Substitutions in a minibinder against a bacterial winged helix DNA-binding domain-containing protein

Target, a bacterial winged helix DNA-binding domain-containing protein or one domain of it: MGTGAVVSHPRHRLDARIHTPVRFSLMAALAATGEAEFKVLRETLEVSESLLSQHVRVLDEAGYVHVRKGYVGKRPRTWLSLTRAGTDAFEEHCEALRVISTTPVGALNEPASEPQGPVPASCDSA

Starting minibinder, 64 residues: SLRRRKRRLKRHIRLLREYIRYAKKIGDEDLIEGFRLGLKFVKAQYRKVKAALRAIGQDDDDDN

Folding the sequences together gives this model.
Amino acid sequence: MGTGAVVSHPRHRLDARIHTPVRFSLMAALAATGEAEFKVLRETLEVSESLLSQHVRVLDEAGYVHVRKGYVGKRPRTWLSLTRAGTDAFEEHCEALRVISTTPVGALNEPASEPQGPVPASCDSA
Amino acid sequence: SLRRRKRRLKRHIRLLREYIRYAKKIGDEDLIEGFRLGLKFVKAQYRKVKAALRAIGQDDDDDN
């Protein structure tokens, strides 16, 4: 929306358009599978058609998902996938979550000098 | 290939499990629900790929 701050706290890296249960689930599913049909997502995520459409609209308006329309026979079908911007935003969101989730209480300024175990890969595929 | 897809899905399952741990650590129930829903979807896809590999005799046991 506006031109962003130059330096931001990790919590400011969280994306409100992603940071909800259904929208995060949707982004994670698309990142893992590449593309998914709307009906399959609705059934698997256990959400109503109208609720899923609302969440898809939010992500589409943000430029994070690509909506592909096609046909199976003469019936219209809809597929969803992440755009490049959506993939990048999801990776940034997951990275911010990882930093916030691994910061001990009262040690937010601790440098990254201590050896850590294997960091989980980003939400992007290896 | 189906083997590459199975490996990718398995990696995403492990990532989602770690994120559920993170969400529990910070006590955010909305995040926990979101990660669990995503995990359910990816597990369903993983099972389909695993079944397809088993049907053609190529299901390795590295994920059991």

The site is mostly helical. On the target it includes a largely nonpolar stretch from P21 to T33, a patch formed by V40, L41, T44 and L45, and a helical surface from F90 to T102, with H19 and E46 in loops. All structures and binding effects described here are computed, and none is measured.

The starting binder has two helices joined by a loop and cannot be placed reliably on the target. Each mutant is made from, and compared with, the best design so far, called the incumbent. Substitutions always refer to the binder.

Mutant 1 carries G38Q, adding a polar side chain to helix 2. Its predicted grip on the target is looser than before. Neither design has a dependable pose, so contacts cannot explain the difference.

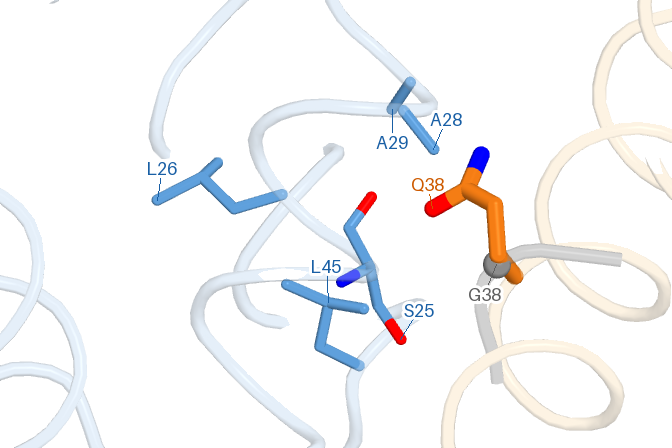
G38Q is shown with the old residue in gray, the new one in orange, and target S25, L26, A28, A29 and L45 in blue. These views use one predicted model apiece and draw its polar contacts as dashes; only those that persist from model to model count as bonds in the text.

Mutant 2 carries Q58G, in the loop near the binder's C terminus. Essentially no change in binding is predicted. The pose remains uncertain, and the substitution is not kept.

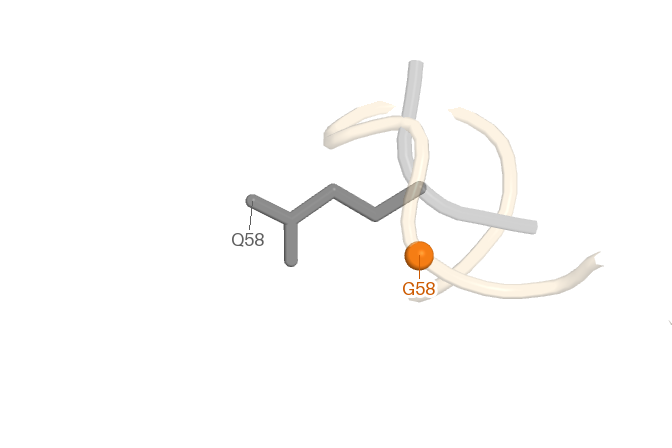
Q58G is shown with no target residue near enough to draw.

Mutant 3 combines R11M and Y19V in helix 1 with F41M in helix 2, removing a positive charge and two aromatic rings. In sum, the prediction is a setback. No reliable pose emerges, and the three effects cannot be separated.

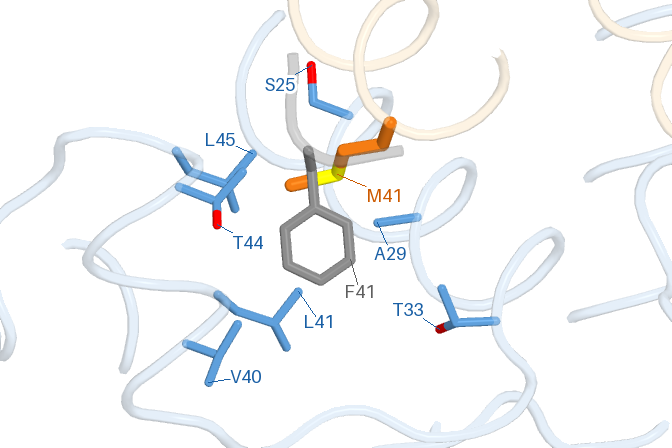
F41M is shown with target S25, A29, T33, V40, L41, T44 and L45.

Mutant 4 pairs L16D with K25Q, both in helix 1. With these, modelled binding comes out weaker than for the incumbent. Placement is again unresolved, though aspartate generally suits a helix less well than leucine and may contribute.

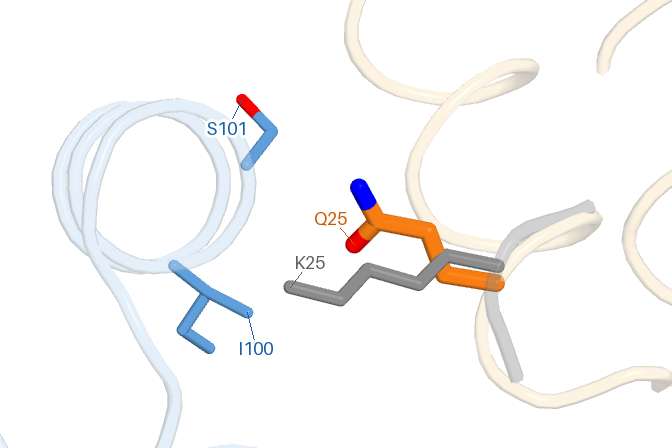
K25Q is shown near target I100 and S101, with the old binder laid onto the new pose.

Mutant 5 carries Y22Q in helix 1, D28Y in the connecting loop and K40Y in helix 2. If the binder takes these on, its complex is expected to form less readily. There are no trustworthy contacts to indicate why.

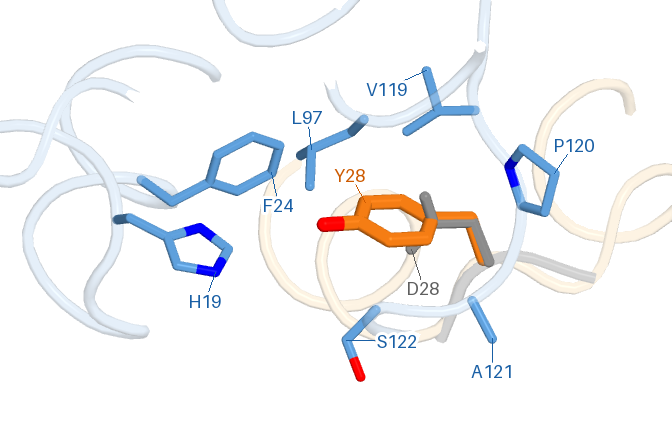
D28Y is shown with target residues including H19, F24 and L97, with the old binder laid onto the new pose.

Mutant 6 combines R11W and I26S in helix 1 with L37K in helix 2. Its computed hold on the target is looser. Two aliphatic side chains become polar, but without a settled pose their part in the result is unknown.

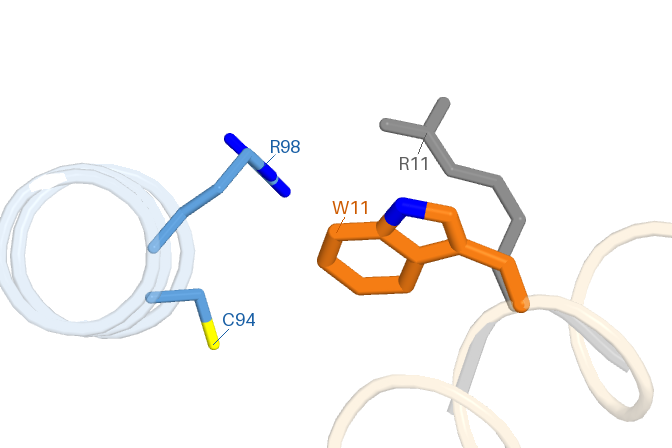
R11W is shown near target C94 and R98, with the old binder superimposed on the new pose.

Mutant 7 changes two of the same positions, through I26H and L37V. The predicted change in binding is a decrease. The placement is still too uncertain to interpret, and the starting design remains the incumbent.

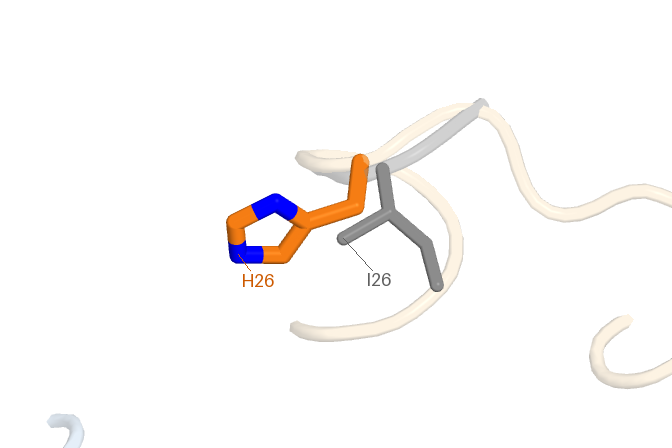
I26H is shown with the old binder superimposed on the new pose and no target residue near enough to draw.

Mutant 8 carries F35I, exchanging a helix 2 aromatic ring with no established contacts for a smaller, branched side chain. The prediction amounts to a large improvement, and this mutant becomes the incumbent. The binder now adopts a well-defined pose, with its I35 against target F24. A plausible inference is that phenylalanine is too bulky here to let the helices settle onto the site.

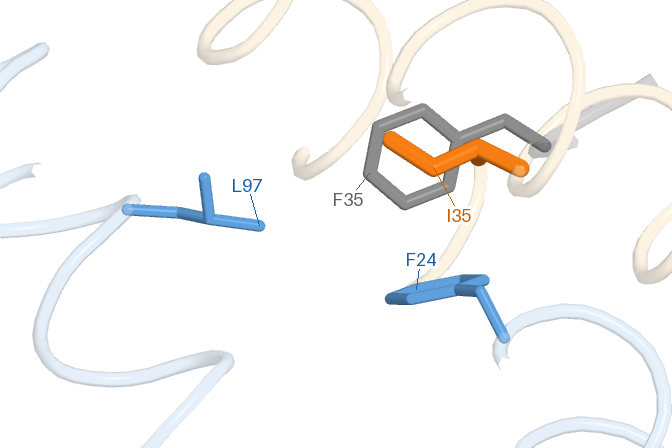
F35I is shown with target F24 and L97.

Mutant 9 carries H12F in helix 1, where the histidine rests against target A31 and A32. With H12F, predicted binding comes out far weaker than for the incumbent. The new ring retains those contacts and reaches target F90, but binder R8 no longer lies against target A32. The larger ring may disturb the seating of helix 1, and its added nonpolar contact does not compensate.

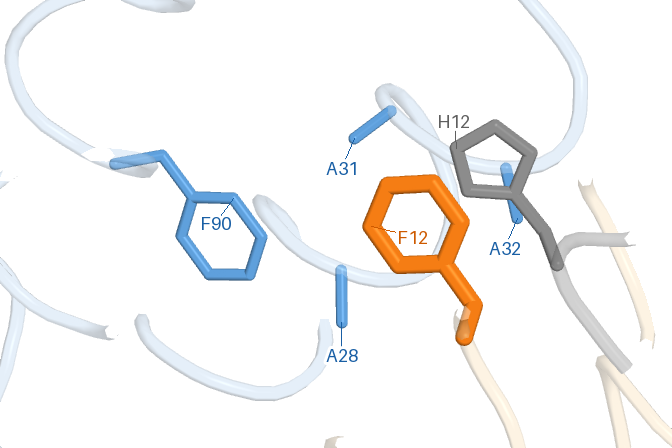
H12F is shown with target A28, A31, A32 and F90.

Mutant 10 combines Y22Q, A44V and Q45M. Binder Y22 touches target R98 and S101, while in helix 2, A44 has no steady partner and Q45 meets target T33. With these substitutions the complex is expected to form more readily, and all three are carried forward. Binder Q22 and M45 keep their predecessors' partners, and V44 gains contact with target T44. Extra nonpolar surface beside the threonines may help, although no substitution can be credited individually.

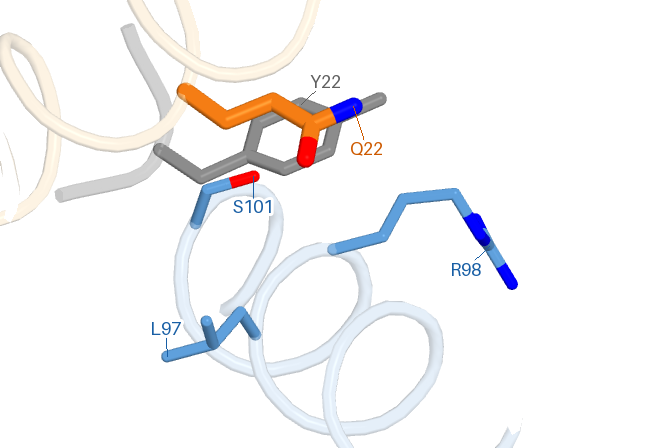
Y22Q is shown with target L97, R98 and S101.

Mutant 11 carries H12Y. In the incumbent, the histidine contacts target A31 and A32 and now also hydrogen bonds to the A31 backbone. The mutant's modelled grip is far looser. Tyrosine still touches both alanines but lacks the hydrogen bond, and packing is lost between binder R8 and target A32 and between binder Q22 and target R98. These widely spaced losses suggest that, in this background, the larger ring shifts helix 1.

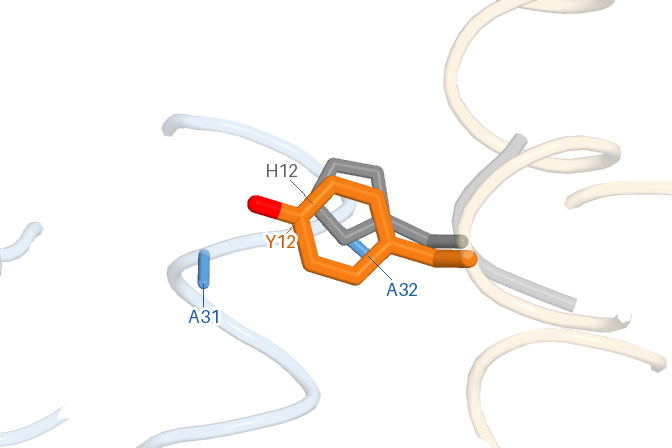
H12Y is shown with target A31 and A32.

Mutant 12 replaces the same histidine through H12N and adds L37R, at a leucine that only grazes target P21, S25 and L45. The computed change in binding is a large decrease. Binder N12 retains only target A32, while R37 brushes target V22, S25, L45, E46 and V47 without forming a salt bridge. Binder E33 also loses target P21. Either the lost hold on target A31 or a charge beside a mostly nonpolar surface could be responsible.

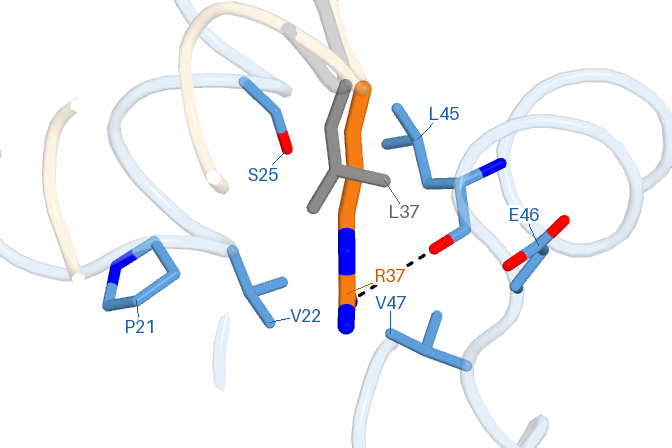
L37R is shown with target P21, V22, S25, L45, E46 and V47.

Mutant 13 combines Y19R, K25R and I35K. Binder Y19 lies against target C94, K25 lightly touches target S101, and I35 meets target F24. Overall, the prediction is a severe setback, and the defined pose disappears. Placing positive charges against nonpolar target side chains is a likely cause, though the substitutions are not tested separately.

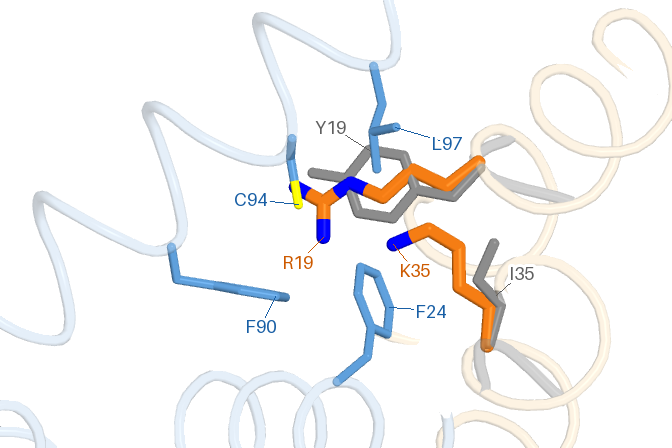
Y19R and I35K are shown with target F24, F90, C94 and L97, with the mutant laid onto the earlier design's pose.

Mutant 14 pairs D30I with L37F in helix 2. The aspartate contacts target P21, and the leucine skims target P21, S25 and L45. With this pair, modelled binding comes out far weaker, and the binder can no longer be placed reliably. Crowding near target P21 is one possible explanation, and added hydrophobicity does not appear sufficient here.

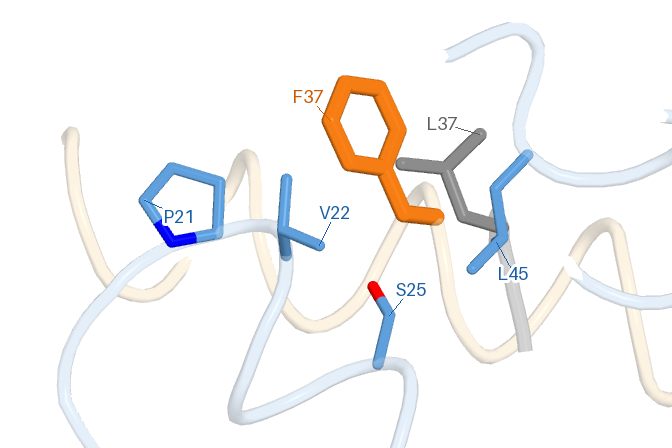
L37F is shown with target P21, V22, S25 and L45.

Mutant 15 carries R8N in helix 1. The arginine hydrogen bonds to the backbone of target A31 and A32 and rests against A32. If the binder undergoes R8N, its complex is predicted to form less readily. Asparagine keeps only the hydrogen bond to target A32, probably because it is too short to reach across both residues.

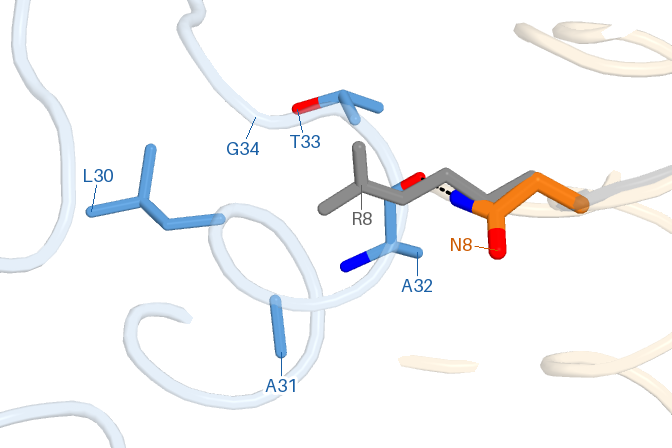
R8N is shown with target L30, A31, A32, T33 and G34.

Mutant 16 carries D28K, reversing the charge of a loop residue in marginal contact with target H19. Its predicted grip is about as tight as before, and it is not kept. Lysine makes a similarly faint contact, while binder L31 loses target F24. Charge at this position seems to matter little.

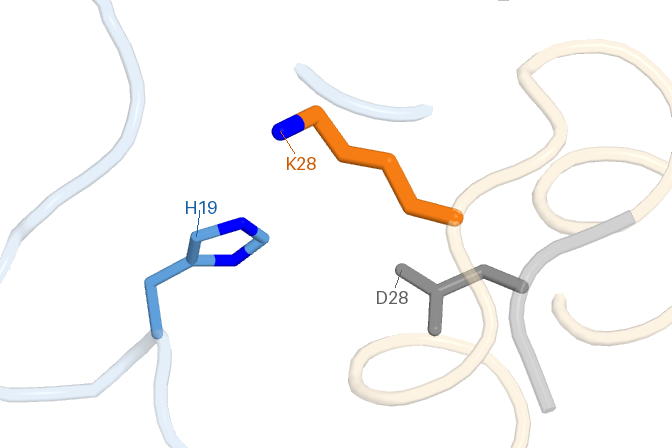
D28K is shown with target H19.

Mutant 17 carries E33Q, at a helix 2 glutamate lying against target P21. The computed change in binding is negligible, and the incumbent stays. Glutamine preserves the contact, which suggests that shape matters more than charge beside the proline. The hydrogen bond from binder H12 to target A31 is lost at no evident cost.

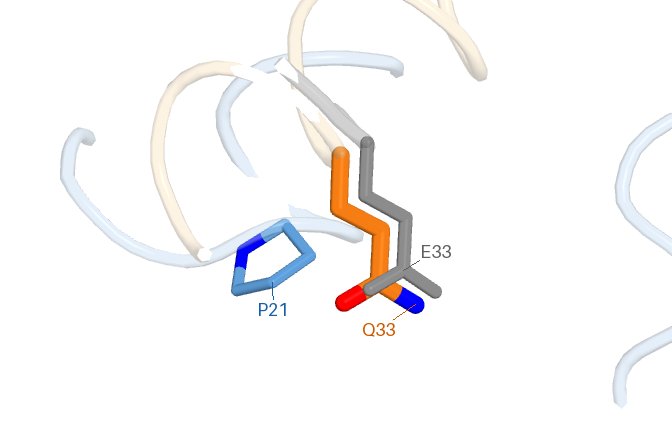
E33Q is shown with target P21.

Mutant 18 carries F41L, at a ring that spans target A29, T33, A36, V40, L41 and T44. The prediction is a neutral change, so phenylalanine is retained. Leucine contacts target S25, A29, L41, T44 and L45, and binder L37, K40 and M45 gain packing against target L45, T44 and A29, respectively. These gains may offset the smaller side chain and the loss, again, of the hydrogen bond between binder H12 and target A31.

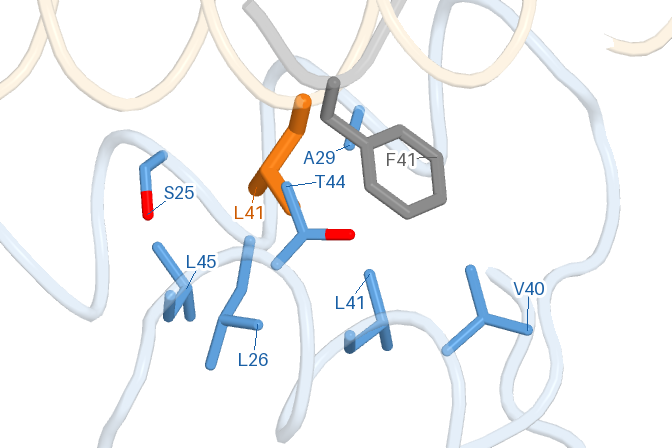
F41L is shown with target S25, L26, A29, V40, L41, T44 and L45.

Mutant 19 pairs H12Y with I35G. The histidine contacts target A31 and A32 and bonds to the A31 backbone, and the isoleucine rests on target F24. With this pair, predicted binding comes out stronger than for the incumbent, and both substitutions are kept. Binder Y12 touches both alanines without the hydrogen bond. Binder G35 scarcely reaches target F24 and binder L31 loses it, but binder L16 and Y19 now meet that ring, and L16 also gains target A28.

Because H12Y alone is strongly unfavorable on the same incumbent, I35G accounts for the reversal. Removing the side chain plausibly lets helix 1 close onto target F24 in a position that accommodates tyrosine. Whether glycine would also help alongside histidine is untested.

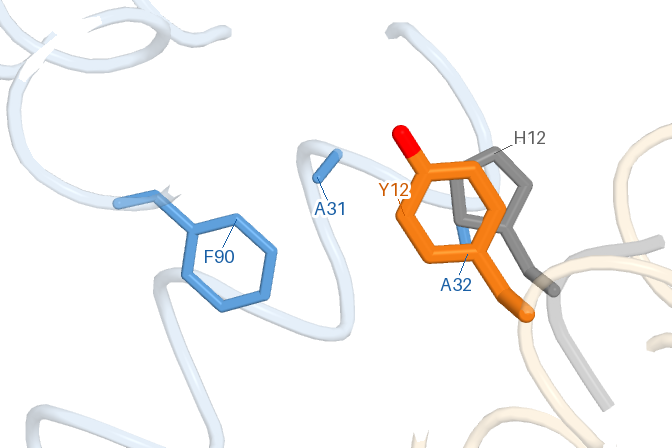
H12Y is shown with target A31, A32 and F90.

Mutant 19 is the best design overall, with a confidently modelled interface and predicted binding far better than the starting design's. It differs from the start by H12Y, Y22Q, F35G, A44V and Q45M.

Final sequence: SLRRRKRRLKRYIRLLREYIRQAKKIGDEDLIEGGRLGLKFVKVMYRKVKAALRAIGQDDDDDN

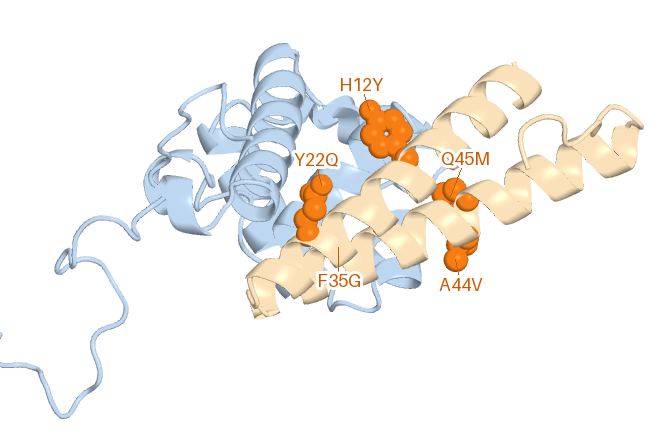
The final complex is shown with the target in pale blue, the binder in pale orange, and side chains that differ from the start as orange spheres.

The predictions favor a binder that covers target F24 with nonpolar side chains without crowding it. Binder L16 and Y19 supply that cover, and Y19 also contacts target H93, C94 and L97, hydrogen bonding to H93. Binder position 35 does best with an uncharged residue smaller than phenylalanine: isoleucine alongside H12 or, better, glycine alongside Y12. The target patch around A29, L41 and T44 accepts phenylalanine or leucine at binder position 41, with binder V44 and M45 extending the nonpolar face.

Around this core, the predictions favor a long hydrogen bond donor at binder position 8, where arginine reaches the backbone of target A31 and A32. In the final model, binder Q22, K25 and I26 sit around target S101, and binder K40 forms a salt bridge with target E46, though their individual contributions are not isolated. Charge appears unimportant at binder positions 28 and 33. The predictions argue against shortening binder R8 to asparagine and against enlarging the ring at position 12 while I35 remains. On the less direct evidence of combined substitutions, they also disfavor charges at binder positions 16, 19, 35 and 37, and added bulk at positions 30 and 37 beside target P21.